Side-chain replacements in a minibinder against a Gymnopus protein

The target was a reverse transcriptase zinc-binding domain-containing protein from Gymnopus androsaceus JB14, or possibly one domain of it. The site was a mostly helical surface with a hydrophobic patch bordered by charged residues.

Target sequence: MGKRQTSLIVQLRSGHISLNLHLHRIHKSDTPHCPHCSLQGRRIPESVKHFILECPAYNVERFWLRGKVGRDANSLKALLAKEKMMKALVAYVDRTKRLRNIFGDAPPN

Starting minibinder, 67 residues: QSLIRRIIEYGREVFREYPRDYLENIREKAEAGDEEETREAIADLIRDSRNFGRAMAERIRNAAAAQ

Structure prediction before any mutation:
């Protein structure tokens, strides 16, 4: 895995990643809640678990991820333990576009 | 119109990339005679496909409302 991908995995493992739960803890966000669930009136913390396993805004990307790794897509521990799983997880994160600003990703062409 | 076409094309790519491994796992369980596991794997595929359809429909609706 490349340097960018490894950095992302370290951030996901620690929860020290630019999701609202972490950003709120370090006083960079007014709310710890998932922005998508908030639009639906739900106050659900935007944790790594919520972002990867639960948020309905990413059901299309999660469908793709489940296809790549099977039922292991239901387990953060499994997704973060094996290189094959971690590569698929990085692709999931990229497809969500939730963390674009951190990685400096430009839209593909 | 153009946004909706892009959303549909993205969904087709996601569905085309839905892995042979999932379908192959179903076949392996069926060939082994593991009826309950085969049934569970098919149910997972159906549930995932329904969730995918709902997610795509929502994205298309949101795109149409933005126009």
């Amino acid at each position: 895995m490349g340097k960018r991908q490894t950095s992302l995995i370290v951030q996901l493992r620690s929860g020290h990643i630019s999701l609202n739960l972490h950003l709120h803890r370090i006083h960079k966000s007014d709310t710890p809640h998932c922005p998508h669930c908030s639009l639906q009136g739900r106050r659900i913390p935007e944790s790594v678990k919520h972002f990867i396993l639960e948020c309905p805004a990413y059901n299309v990307e999660r469908f793709w991820l489940r296809g790549k790794v099977g039922r292991d897509a239901n387990s953060l521990k499994a997704l973060l333990a094996k290189e094959k799983m971690m590569k698929a997880l990085v692709a999931y994160v990229d497809r969500t576009k939730r963390l674009r600003n951190i990685f400096g990703d430009a839209p593909p062409n | 119109q153009s946004l909706i076409r892009r959303i549909i094309e993205y969904g087709r790519e996601v569905f085309r990339e839905y892995p042979r491994d999932y379908l192959e796992n179903i076949r392996e369980k069926a060939e082994a005679g593991d009826e309950e596991e085969t049934r569970e794997a098919i149910a997972d595929l159906i549930r995932d496909s329904r969730n995918f359809g709902r997610a795509m429909a929502e994205r298309i609706r949101n795109a149409a409302a933005a126009q």

All structures and effects on binding were computed from a model's assessment of the interface, and none was measured.

In the first variant, binder phenylalanine 52 to tryptophan and arginine 59 to phenylalanine were predicted to destabilize the complex greatly. Both lay on the binder's second helix. Phe52 had rested on target Val60 and Phe63, while Arg59 had covered target Val60, formed a salt bridge with Glu61 and hydrogen-bonded to the Ala57 backbone. Phenylalanine can make neither polar interaction, a plausible cost, though the variant had no reliable pose to inspect.

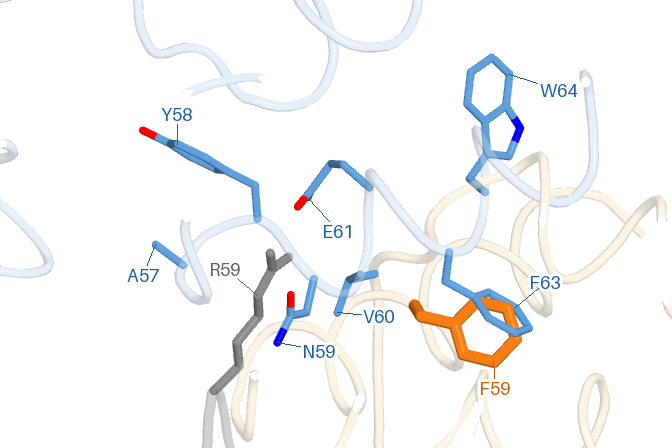
Arginine 59 to phenylalanine, overlaid on the earlier pose near target Ala57, Val60 and Glu61, with the old side chain gray, the new orange and target residues blue. Dashes in these pictures mark polar contacts in a single prediction; a bond that most other predictions lack is treated as absent in the text.

Glutamate 40 to lysine with aspartate 48 to glutamate came out behind the starting design in the prediction. On the second helix, Glu40 had grazed target Arg71, and Asp48 had touched target Phe63 and paired with Arg66. The new placement was uncertain, but lysine may have repelled Arg71, or the longer glutamate may have fitted poorly despite keeping the charge.

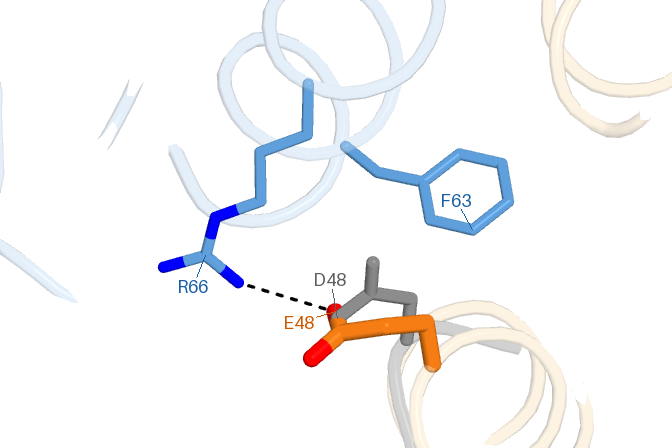
Aspartate 48 to glutamate beside target Phe63 and Arg66.

With valine 14 to threonine and arginine 59 to glutamate, predicted affinity decreased. Val14, on the first helix, had nestled among target Val60, Phe63 and Trp64. No dependable pose emerged, but threonine would bring a hydroxyl into that greasy patch, and glutamate would face the like-charged target Glu61.

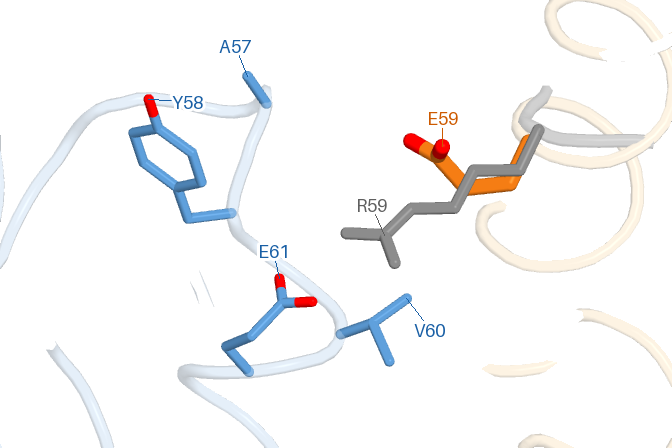
Arginine 59 to glutamate, overlaid on the earlier pose near target Ala57, Val60 and Glu61.

Serine 49 to tyrosine plus arginine 59 to tyrosine was predicted to bind worse. Ser49, on the second helix, had only brushed target Phe63. Crowding there or loss of the Arg59 salt bridge could have been responsible, though the new contacts were unresolved.

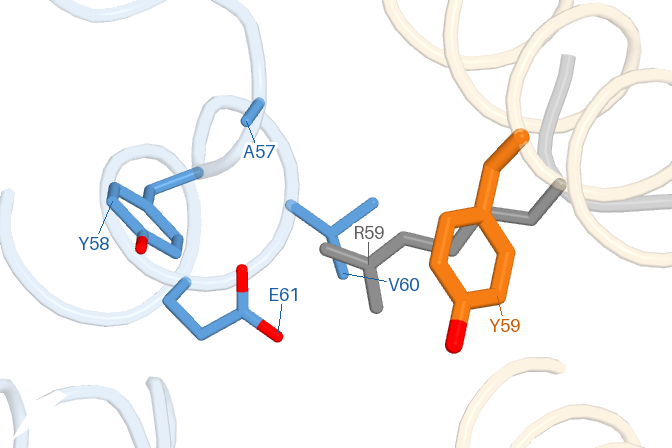
Arginine 59 to tyrosine, overlaid on the earlier pose near target Ala57, Val60 and Glu61.

Valine 14 to isoleucine, glutamate 17 to leucine and aspartate 48 to histidine together lowered predicted affinity sharply. Glu17, on the first helix, had hydrogen-bonded to target Trp64 and paired with Arg95. The variant could not be placed reliably, perhaps because target Arg95 and Arg66 both lost acidic partners, or because isoleucine overfilled the space around binder position 14.

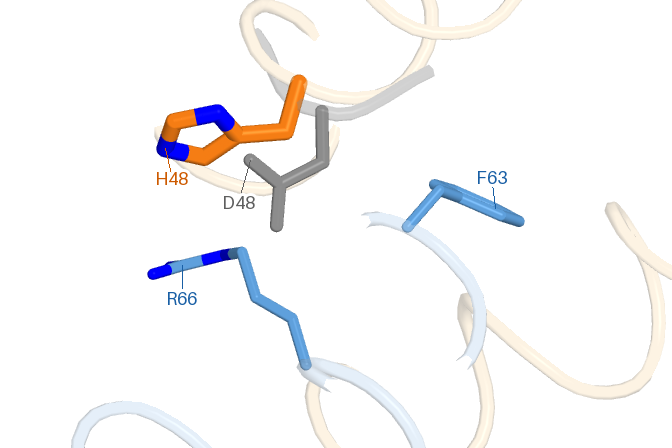
Aspartate 48 to histidine, overlaid on the earlier pose near target Phe63 and Arg66.

Phenylalanine 15 to leucine, tyrosine 18 to arginine and arginine 59 to histidine fell far behind in the prediction. The first-helix rings Phe15 and Tyr18 had both leaned on target Phe63, with Tyr18 also covering Gly67. No clear pose resulted. Aromatic packing probably suffered, and histidine, shorter and mostly neutral, would poorly mimic Arg59.

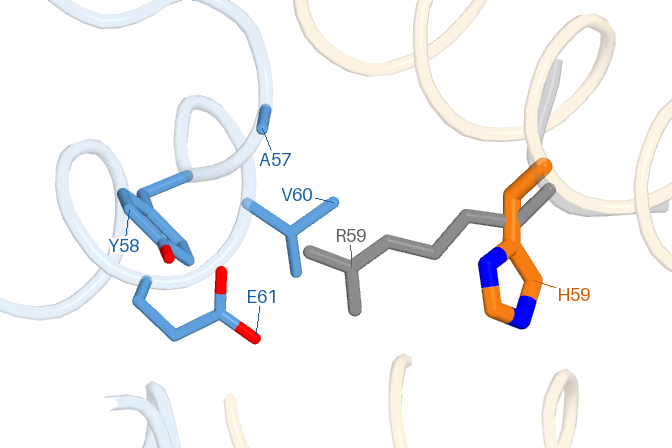
Arginine 59 to histidine, overlaid on the earlier pose near target Ala57, Val60 and Glu61.

Leucine 45 to arginine with glycine 53 to lysine was predicted to bind better, replacing the starting design as the running best. Neither second-helix position had made a lasting target contact, and afterward only Arg45 skimmed target Phe63. The contacts explained little, although replacing flexible glycine may have steadied the helix.

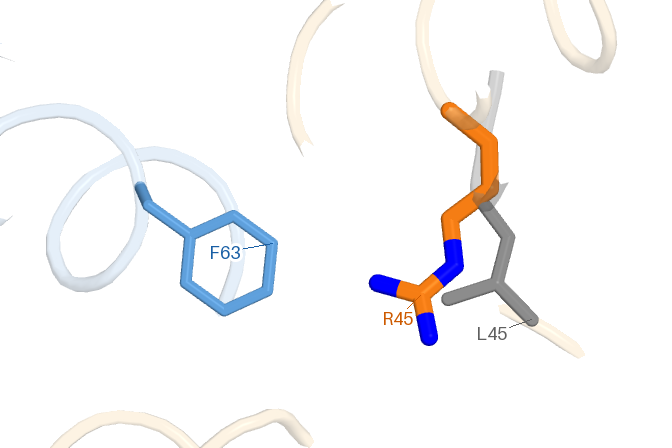
Leucine 45 to arginine beside target Phe63.

On that background, asparagine 51 to histidine and arginine 59 to asparagine were predicted to destabilize the complex severely. Binder Asn51, on the second helix, had lightly touched target Asn59. The new geometry was uncertain, but a short, neutral asparagine at binder position 59 could not keep the salt bridge to target Glu61.

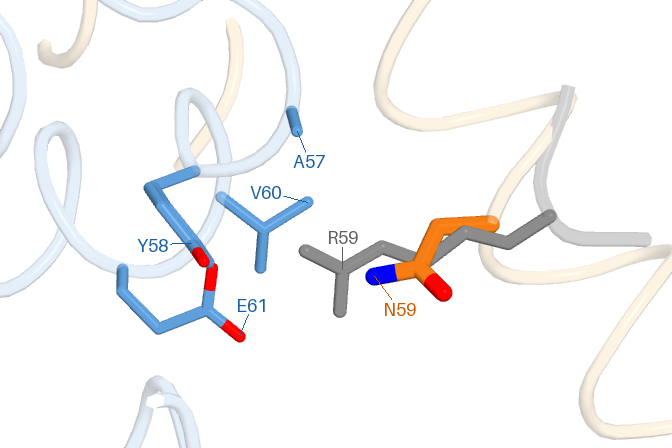
Arginine 59 to asparagine, overlaid on the earlier pose near target Ala57, Val60 and Glu61.

Arginine 47 to histidine with glutamate 58 to leucine decreased predicted affinity. On the second helix, Arg47 had sat near the like-charged target Arg66, and Glu58 had grazed target Gln40. Neither new residue held a target contact. Easing repulsion might have been expected to help, so the contacts left this result unexplained.

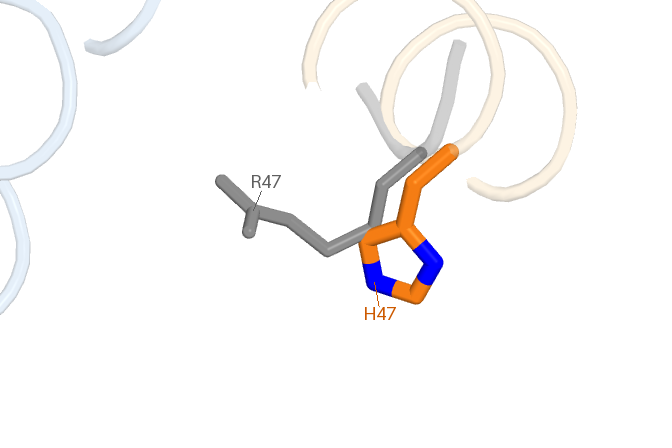
Arginine 47 to histidine, with the old binder overlaid on the new pose and no target residue close enough to draw.

Tyrosine 10 to histidine plus alanine 41 to glycine was predicted to bind much worse. Tyr10, on the first helix, had lain against target Val60 and hydrogen-bonded to Glu61, while Ala41 had just reached target Arg71. The pose was unresolved. Histidine may have fallen short of Glu61, and glycine may have loosened the second helix.

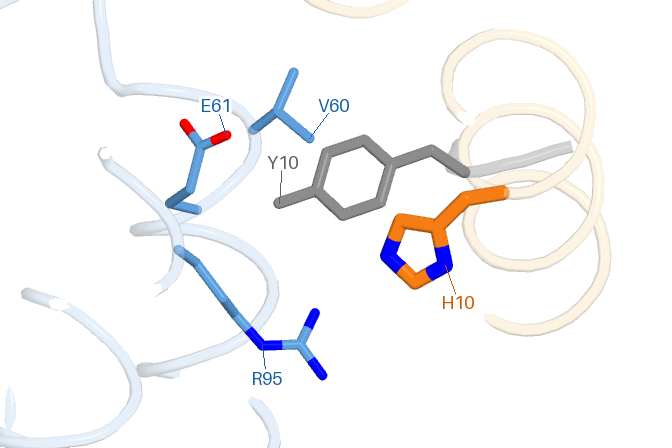
Tyrosine 10 to histidine, overlaid on the earlier pose near target Val60, Glu61 and Arg95.

Tyrosine 10 to phenylalanine and phenylalanine 15 to tyrosine came out far behind in the prediction. One replacement removed the hydroxyl that bonded to target Glu61, and the other added a hydroxyl to a ring touching target Phe63. Either small change could have explained why no convincing pose remained.

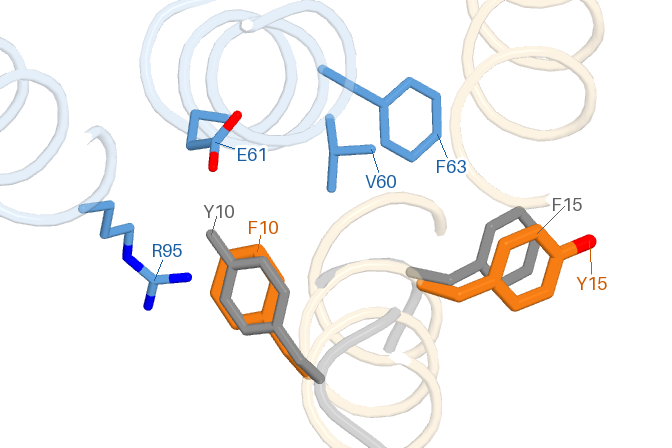
Tyrosine 10 to phenylalanine and phenylalanine 15 to tyrosine near target Val60, Glu61, Phe63 and Arg95.

With glutamate 9 to alanine and serine 49 to isoleucine, predicted affinity increased, and both joined the running best. Position 9, on the first helix, had no lasting target contact in either form. Ile49 settled against target Phe63, which serine had only brushed, and binder Arg47 no longer sat near target Arg66. Added hydrophobic packing was a plausible cause. Tyrosine here might have been too bulky, but its pairing with an Arg59 replacement clouded the comparison.

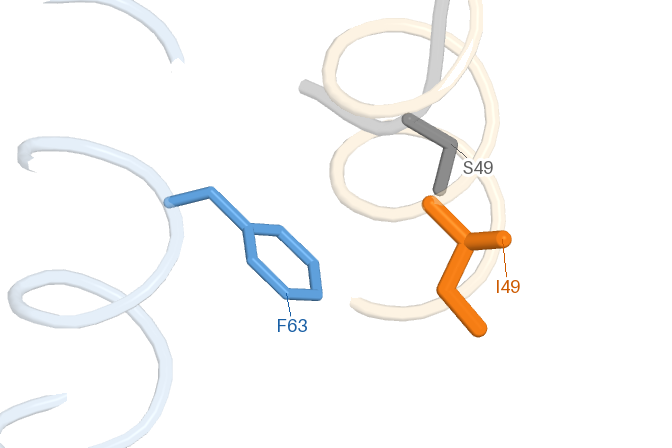
Serine 49 to isoleucine beside target Phe63.

Tyrosine 22 to methionine with aspartate 34 to leucine was predicted to destabilize the complex greatly. Tyr22, on the first helix, had covered target Gly67 and Gly70, whereas the loop residue Asp34 had no regular target partner. Glycines expose backbone that may suit a flat ring better than methionine, but with no trustworthy pose, a disturbed loop remained possible too.

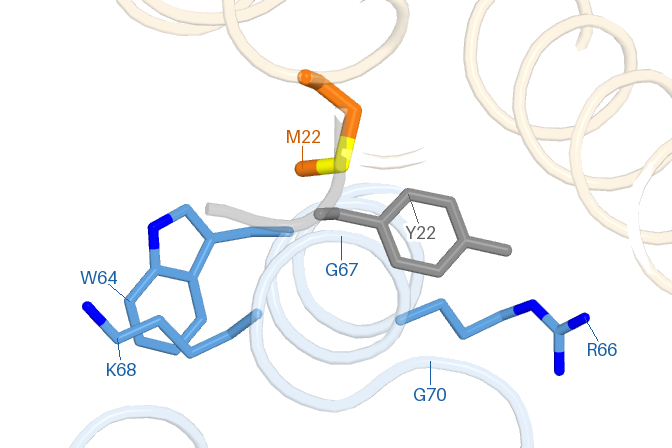
Tyrosine 22 to methionine, overlaid on the earlier pose near target Gly67 and Gly70.

Phenylalanine 15 to glycine and aspartate 44 to tyrosine brought a steep decrease in predicted affinity. Phe15 had contacted target Phe63, and Asp44, on the second helix, had formed a salt bridge with target Arg71. The variant found no clear placement, presumably for lack of the ring, the charge or both.

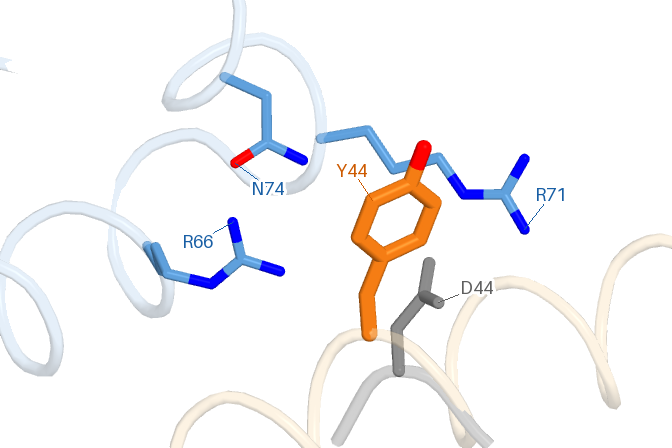
Aspartate 44 to tyrosine, overlaid on the earlier pose near target Arg66, Arg71 and Asn74.

Phenylalanine 52 to leucine plus arginine 59 to phenylalanine was predicted to bind far worse. The pose was uncertain, though leucine would probably cover less of target Val60 and Phe63. Both the larger and smaller residues tried at position 52 came with the same Arg59 replacement, which alone might have accounted for both results.

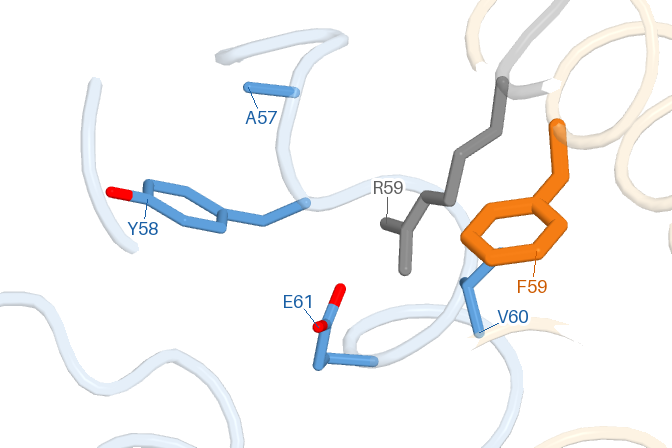
Arginine 59 to phenylalanine near target Ala57, Val60 and Glu61.

Serine 2 to asparagine, proline 19 to leucine and alanine 30 to valine came out far ahead in the prediction and were all kept. None of these first-helix positions held a target contact just before or after, although Pro19 had touched target Gly67 and Lys68 in the starting design. Direct contacts did not explain the gain. Removing proline may have let the helix form more regularly, but that replacement was not isolated.

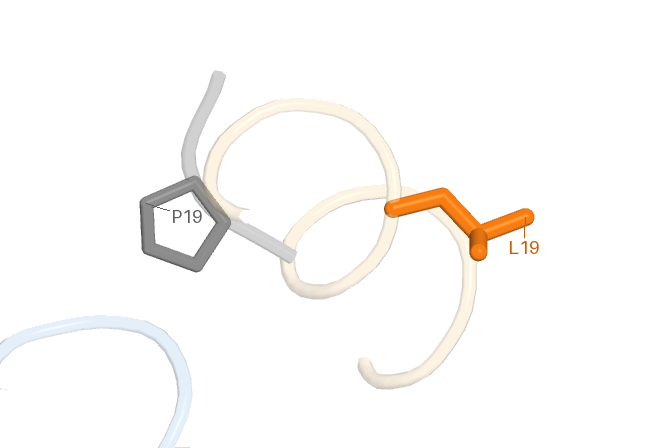
Proline 19 to leucine, with the old binder overlaid on the new pose and no target residue close enough to draw.

That variant was the best overall and was predicted to bind far better than the start, with a confidently modelled interface. It carried Asn2, Ala9, Leu19, Val30, Arg45, Ile49 and Lys53.

Final sequence: QNLIRRIIAYGREVFREYLRDYLENIREKVEAGDEEETREAIADRIRDIRNFKRAMAERIRNAAAAQ

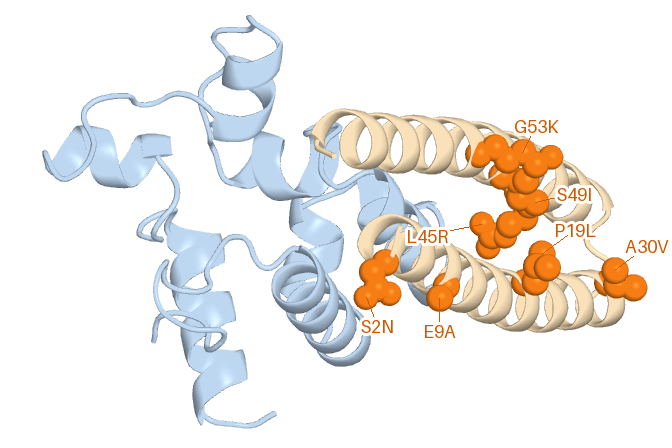
The whole final complex, with the target pale blue, the binder pale orange and side chains differing from the start as orange spheres.

The predictions favored covering target Val60, Phe63 and Trp64 with hydrophobic and aromatic side chains, supplied by binder Val14, Phe15, Tyr18, Phe52 and Met56. At one edge, target Glu61 took a hydrogen bond from binder Tyr10 and a salt bridge from Arg59. The target's basic rim was met by binder acids: Glu17 with Lys68 and Arg95, Asp21 with Lys68, Glu40 and Asp44 with Arg71, and Asp48 with Arg66.

Since replacements always came in groups, individual preferences remained inferences. The predictions disfavored variants that replaced binder Arg59 or Tyr10, altered the contacting rings or removed salt-bridging acids. They favored keeping that interface and making changes around it, including helix-friendly residues in place of glycine and proline.